# Mutations in a minibinder against holo-[acyl-carrier-protein] synthase

The surface covered by the binder is a set of strands and adjoining loops on holo-[acyl-carrier-protein] synthase from an Acholeplasmataceae bacterium. Isoleucine, valine and serine side chains line the strands, and the loops carry several lysines. The binder is a 72-residue miniprotein that meets this surface with three helices. All structures and binding effects described here are computational predictions, not measurements.

Target sequence: MKNIGIDIVKLERFRDFLENKKKCARILSEKEIAVFENISSPTRRLEYLAGRFAAKEAIIKAVSCLGIGFSYADLSILNDEKGAPFLECEKLSDHDIIISISHTGSDAVAVAVLKCKSQVFLVSER

Starting binder sequence: SNFNLEELVKAIRKSKDPAALIRALKKAIRRIRKENEEEDDDEDEEIIAALKAAVKIARRKARRRRGSFAHH

Predicted structure:
């Protein structure tokens, strides 16, 4: 079974999070906090928070058919060498999930797609 | 195929920013196509078709919102 999840959030929702580590920790994993702490621009920090929240909501919707429960900390959305986002999540290690994130000046939007893993991947690699 | 088109339509109906949604959907299509250059996967084509349908619906919503805002 395949699912597609979409979520949209206003950036303004997260403005108060910029000064509150406890609120950030409710959304961001430890690995994401490490990245977030190295972002200096308030605008980019706001986009990061909103983008990660939207992406995690989209992922949870996309994988809802699997019946797995998540905290936001279970999900780490990191960037590869080319800057593309990818999911790191032990509970979903047997699944292939595609993520896209975009922003306007006021909103963050994320799309998540749950793909079927091939039988070869399950046997040989993970 | 088992795409959740109802969830796509529901999400699009709730969208207040069709332009950002269209961009995110197109990025998802490009990601899947980049992966397909290495594999021929019919399942990926079904996913792409669903995302393209979502783009079409989102574009209609964008036109209706602009028309409604500009008129009446």
């Amino acid at each position: 079974m395949k699912n597609i999840g979409i979520d949209i959030v206003k950036l303004e929702r997260f403005r108060d999070f910029l000064e509150n580590k406890k609120k950030c920790a409710r959304i961001l994993s430890e690995k994401e906090i490490a990245v977030f702490e190295n972002i200096s621009s308030p605008t980019r920090r706001l986009e990061y928070l909103a983008g990660r929240f939207a992406a995690k909501e989209a992922i949870i919707k996309a994988v809802s058919c699997l019946g797995i429960g998540f905290s936001y900390a279970d999900l780490s959305i990191l960037n590869d060498e080319k800057g593309a986002p990818f999911l790191e999540c032990e509970k979903l290690s047997d699944h292939d999930i595609i993520i896209s994130i975009s922003h306007t000046g006021s909103d963050a939007v994320a799309v998540a797609v749950l793909k079927c893993k091939s039988q070869v991947f399950l046997v040989s690699e993970r | 195929s088992n795409f959740n088109l109802e969830e796509l339509v529901k999400a699009i109906r709730k969208s207040k920013d069709p332009a950002a949604l269209i961009r995110a959907l197109k990025k998802a299509i490009r990601r899947i196509r980049k992966e397909n250059e290495e594999e021929d996967d019919d399942e990926d084509e079904e996913i792409i078709a669903a995302l393209k349908a979502a783009v079409k619906i989102a574009r209609r919503k964008a036109r209706r919102r602009r028309g409604s805002f500009a008129h009446h």

Each variant is made from, and compared with, the best design so far, called the parent sequence. Mutation positions always refer to the binder.

## 1. E to D at position 35

Binder E35, in helix 2, forms a salt bridge with target K115 and lies near the like-charged target D96. Benchmarked against the parent sequence, the variant ranks about equally for predicted binding and is not kept. The shorter D35 loses both interactions and only grazes target I98. Losing an attraction and a repulsion together may roughly balance out.

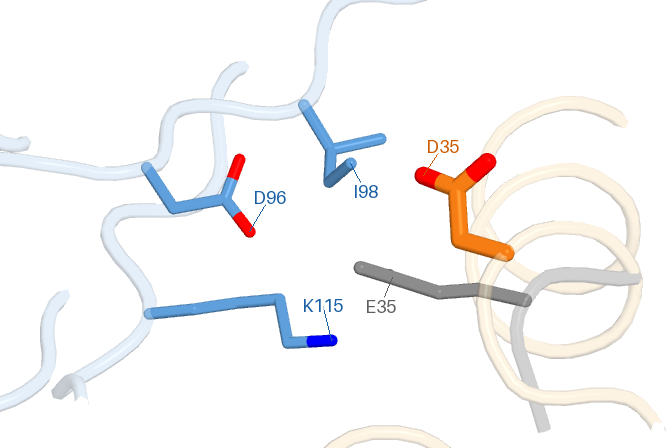
E to D at position 35 near target D96, I98 and K115, with the old side chain gray, the new one orange and target residues blue. Each close-up shows one of several predicted models, with close polar atoms joined by dashes; only those that persist from model to model count as bonds in the text.

## 2. R to Y at position 31 and E to D at position 43

Binder R31, in helix 2, hydrogen-bonds to the backbone of target P85 and I99 and rests on I98. Binder E43, in a loop, contacts target C116 and forms a salt bridge with K2. Predicted binding increases, and this variant becomes the parent sequence.

Y31 lies across target A84, P85, I98, I99 and S100, a largely nonpolar patch that plausibly suits a flat ring. D43 keeps the salt bridge, and binder E46 gains another to target K2. This comparison cannot divide the credit between the mutations.

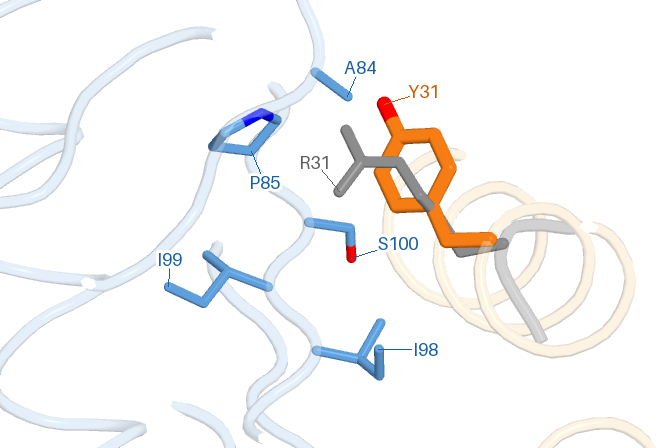
R to Y at position 31, with target A84, P85, I98, I99 and S100.

## 3. F to Y at position 3 and E to K at position 7

In helix 1, binder F3 packs against target K2 and I4, while binder E7 pairs with target K61. Together, the mutations are predicted to weaken binding and are dropped. Neither new residue holds a steady contact, and binder Y31 loses target A84 and P85. A positive charge near target lysines may be unfavorable, although the added hydroxyl at position 3 could also contribute.

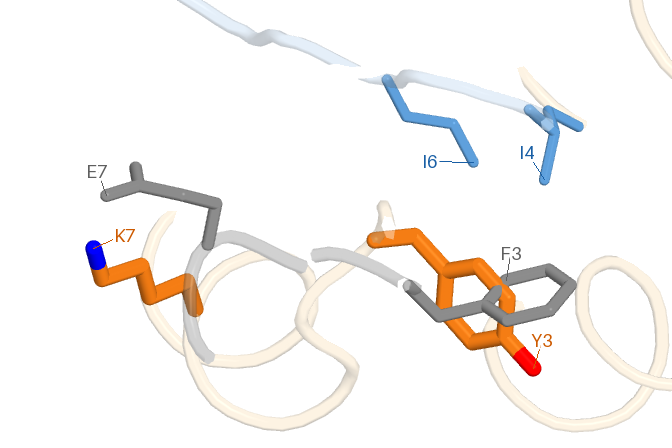
F to Y at position 3 and E to K at position 7, with target I4 and I6 and the old binder superposed on the new pose.

## 4. L to A at position 21

Binder L21, in helix 2, sits against target I6 and V109. The mutation makes the binder bind worse in the prediction, so leucine stays. The variant cannot be placed on the target with confidence. This particular parent may depend on nonpolar contact that alanine is too short to supply.

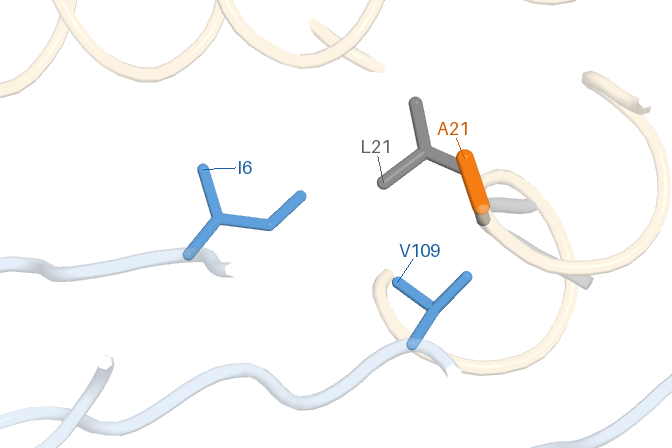
L to A at position 21, with target I6 and V109.

## 5. R to Y at position 23

Binder R23, in helix 2, hydrogen-bonds to target S102 and the backbone of H103. The mutation is classed as strongly reducing predicted affinity and is rejected. No reliable pose emerges. A rigid tyrosine probably cannot reach the exposed backbone as the long, flexible arginine does with its several hydrogen-bond donors.

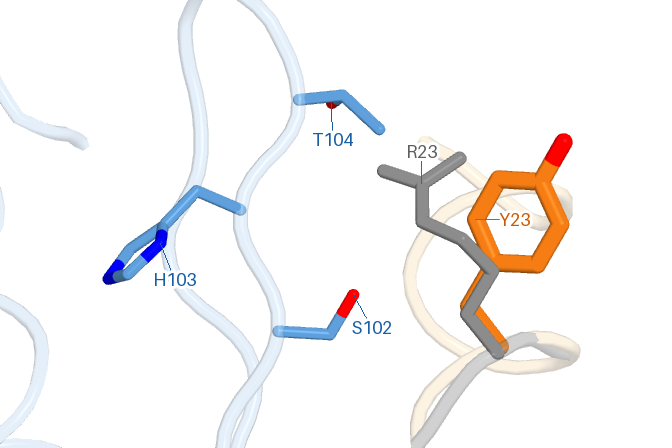
R to Y at position 23, with target S102, H103 and T104.

## 6. A to L at position 20

Binder A20, in helix 2, touches target H103 and V109. Against the parent sequence, the variant ranks about the same for predicted binding, and alanine is retained. L20 extends the contact to target S102, T104 and D107, but binder L21 loses target V109 and binder R23 loses its bond to target S102. The site appears to accept extra bulk by trading one contact for another.

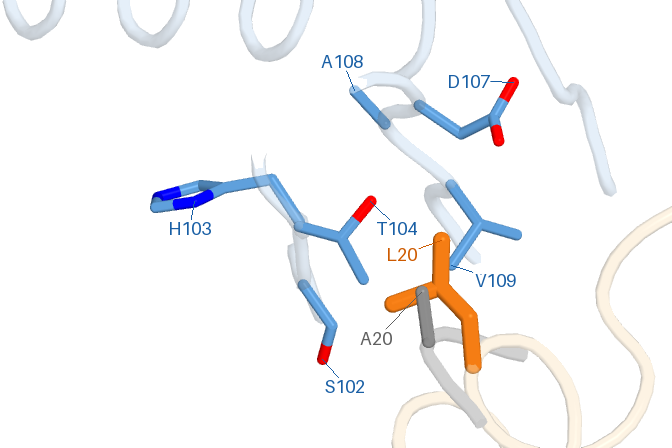
A to L at position 20, with target S102, H103, T104, D107 and V109.

## 7. I to W at position 47

Binder I47, in helix 3, packs against target K2 and V113. Computed binding decreases sharply, and the parent sequence stands. The model finds no dependable placement for the variant. Tryptophan is also hydrophobic, but its large double ring may not fit where the helix meets the strands.

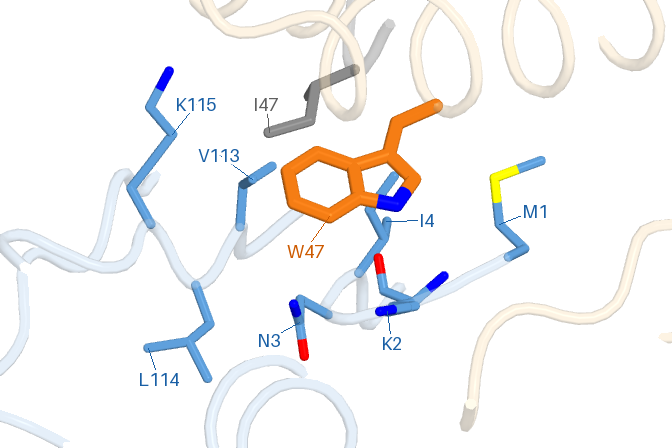
I to W at position 47, with target K2, N3, I4 and V113.

## 8. L to T at position 51

Binder L51, one turn further along helix 3, rests on target I4. The mutation weakens modelled binding and is not carried forward. The variant's pose is uncertain. Threonine is shorter, more polar and less favorable in a helix, any of which could undermine this hydrophobic contact.

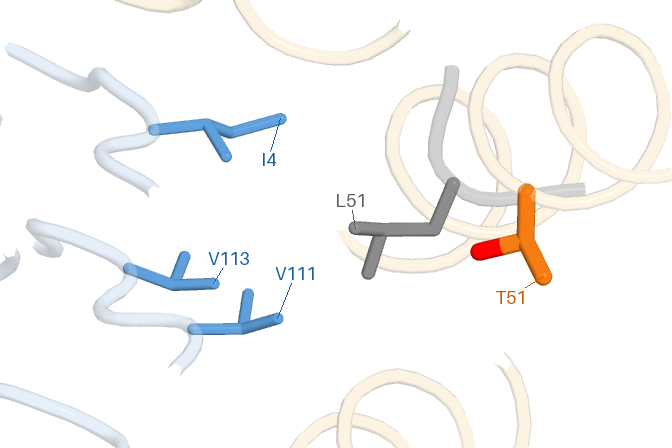
L to T at position 51, with target I4, V111 and V113 and the variant superposed on the earlier design's pose.

## 9. A to S at position 24

Binder A24, in helix 2, touches target V109, and its backbone hydrogen-bonds to target S100. With serine here, the binder is expected to bind worse, so alanine stays. No well-defined complex is obtained. The helix runs close to the strands at this point, and a hydroxyl may be costly to bury without a partner.

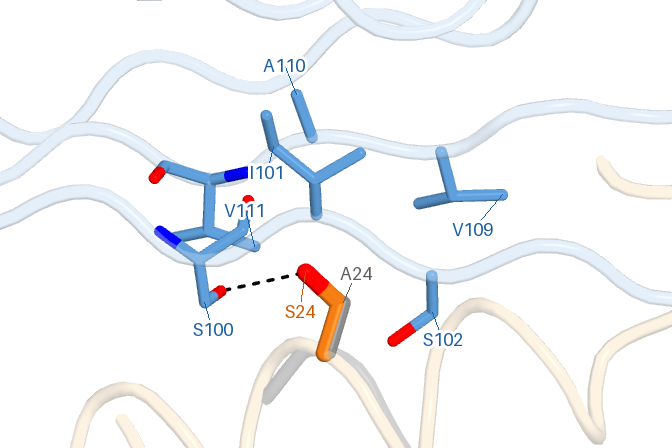
A to S at position 24, with target S100, S102, V109 and V111.

## 10. D to K at position 17

Binder D17, in the loop before helix 2, only brushes target T104. The mutation is classed as affinity-reducing in the prediction and is discarded. The variant has no trustworthy pose, and so slight an original contact does not explain the loss. One possibility is that aspartate stabilizes the start of the binder's own helix.

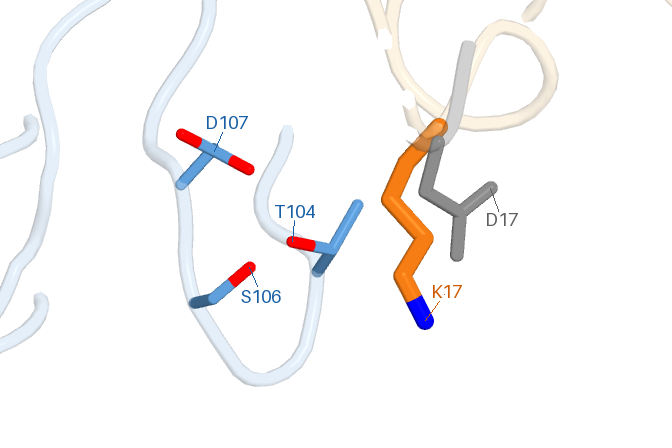
D to K at position 17, with target T104, S106 and D107.

## 11. L to I at position 8 and L to Y at position 21

Binder L8, in helix 1, contacts target I6, while binder L21 contacts both I6 and V109. Compared with the parent sequence, the variant ranks lower for predicted binding, and neither mutation is kept. Its position on the target is unresolved. Branching near the backbone at position 8 or a bulky polar ring at position 21 could disturb packing around target I6, but the effects cannot be separated.

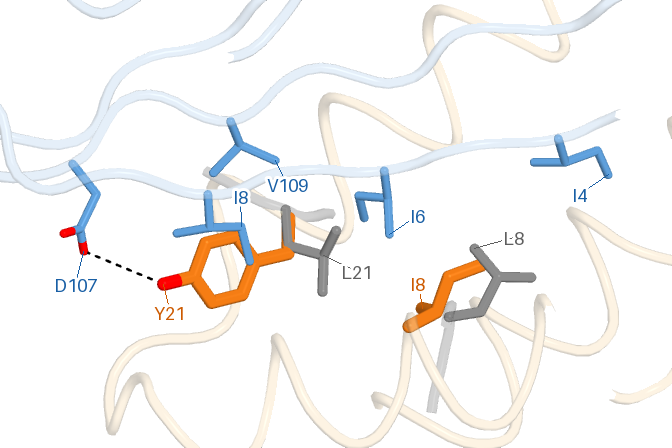
L to I at position 8 and L to Y at position 21, with target I4, I6, I8 and V109.

## 12. N to M at position 4

Binder N4, in helix 1, makes a backbone hydrogen bond to target N3. Predicted binding increases, and the variant becomes the new parent sequence. M4 packs along target K2, N3 and I4, while binder F3 gives up its packing on target K2 and I4. The flexible, nonpolar methionine probably covers this stretch better than asparagine does. Elsewhere, binder K27 takes over from R23 in hydrogen-bonding to target S102.

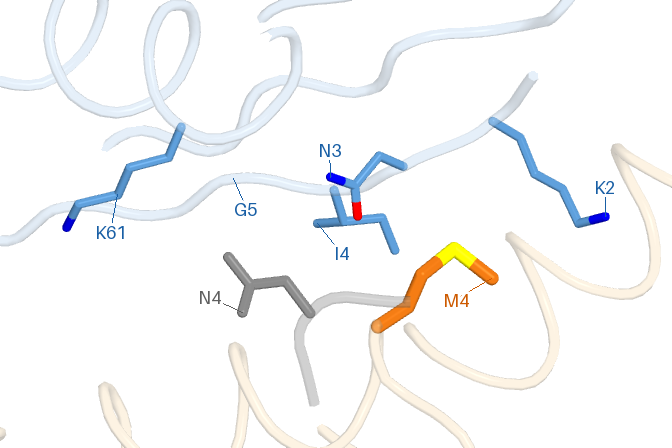
N to M at position 4, with target K2, N3 and I4.

## 13. D to E at position 43

Binder D43 lies against target K2 and forms a salt bridge with it. Restoring the original glutamate greatly weakens predicted binding, so aspartate is retained. E43 leaves target K2 and hydrogen-bonds to N3 and the backbone of C116, while binder K27 loses its bond to target S102.

Because the charge is unchanged, side-chain length appears to matter, perhaps through how the loop sits. This suggests that aspartate contributed to the gain in variant 2, although the background now differs.

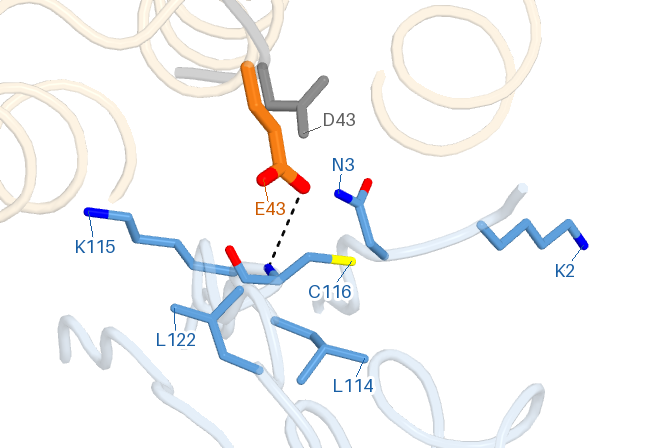
D to E at position 43, with target K2, N3, K115 and C116.

## 14. S to I at position 15

Binder S15, in the loop after helix 1, makes only marginal contact with target I8. The mutation makes the binder bind better in the model and joins the parent sequence. I15 packs against target I8, probably extending the hydrophobic interface to a side chain that serine left largely uncovered. Binder D43 loses its salt bridge to target K2, so that bridge alone is unlikely to explain the preference for aspartate.

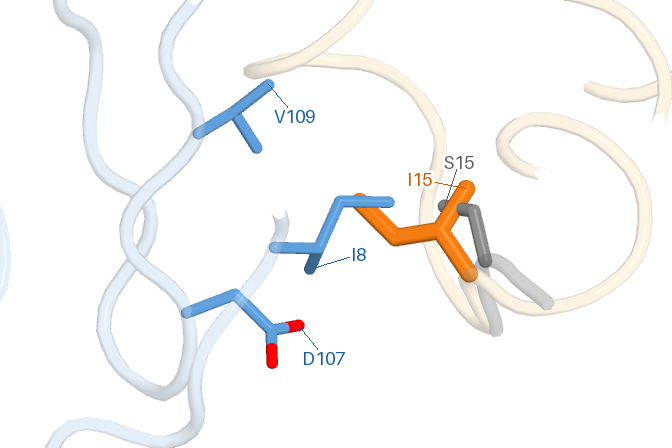
S to I at position 15, with target I8, D107 and V109.

## 15. L to A at position 21

Binder L21 still contacts target I6 and V109, in a parent that now carries M4 and I15. The mutation is classed as roughly neutral for predicted affinity and is not adopted. A21 scarcely reaches target V109, but binder L25 gains contact with target V111. The same mutation was unfavorable in variant 4, so the packing added since then may make the interface less dependent on this leucine.

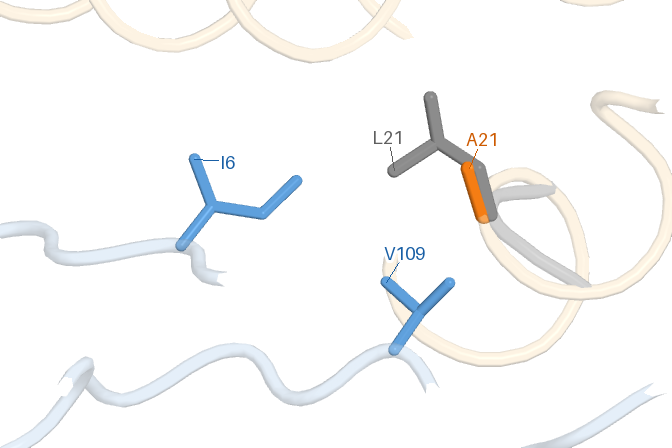
L to A at position 21 in the updated parent, with target I6 and V109.

## 16. Y to I at position 31 and E to K at position 35

Binder Y31 covers target A84, P85 and I98 through S100. Binder E35 touches target I98, pairs with K115 and lies near D96. Benchmarked against the parent sequence, the variant ranks far lower for predicted binding and is rejected.

I31 retains only target I98. K35 also touches I98 and forms a salt bridge with target D96 in place of the one with K115, while binder N36 loses its hydrogen bond to target K115. Loss of the ring's broad contact is a plausible cause, but the charge reversal may share responsibility.

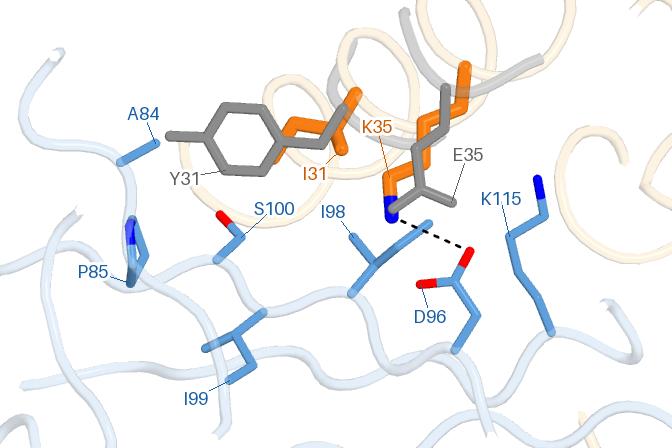
Y to I at position 31 and E to K at position 35, with target A84, P85, D96, I98, I99, S100 and K115.

## 17. F to H at position 3 and E to H at position 7

Binder F3 now just skims target K2, and binder E7 forms a salt bridge with that lysine. Computed binding decreases steeply, leaving the parent sequence unchanged. H3 has no persistent target contact, and H7 touches target K2 without the salt bridge. As in variant 3, losing the acid near target lysines could explain the result, but the phenylalanine is replaced in both cases and may matter too.

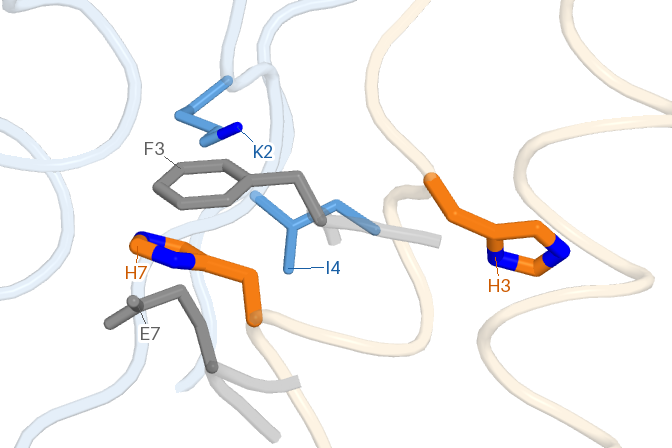
F to H at position 3 and E to H at position 7, with target K2 and I4.

## The resulting design and what the target favors

The best design overall is variant 14, which carries N to M at position 4, S to I at position 15, R to Y at position 31 and E to D at position 43. Its predicted binding is far better than that of the starting design, and its interface is modelled with confidence.

Final binder sequence: SNFMLEELVKAIRKIKDPAALIRALKKAIRYIRKENEEEDDDDDEEIIAALKAAVKIARRKARRRRGSFAHH

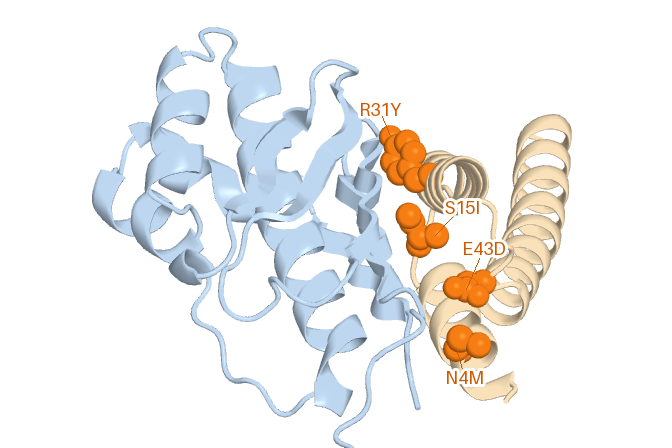
The final complex, with the target pale blue, the binder pale orange and side chains that differ from the start shown as orange spheres.

The predictions favor nonpolar side chains of moderate size over the target's hydrophobic strands. Binder M4, L8, I47 and L51 cover target I4, binder L8, A11 and L21 cover target I6, and binder I15 reaches target I8. Alanine suits position 24, where helix 2 runs close to the strands. Position 20 tolerates leucine, and position 21 tolerates alanine only in the later parent. Tyrosine at position 31 spans the patch around target P85 and I98, although it is never changed alone.

The favored polar contacts come from long hydrogen-bond donors, binder R23 and K27, at target I101 through H103. Acidic residues at positions 7 and 35 complement target K2 and K115, though the salt bridge from position 35 appears dispensable in the starting design. Aspartate is preferred over glutamate at position 43 and over lysine at position 17.

The predictions argue against tyrosine at position 23, tryptophan at position 47, serine at position 24 and threonine at position 51. They also disfavor the paired replacements tried at positions 3 and 7, 8 and 21, and 31 and 35.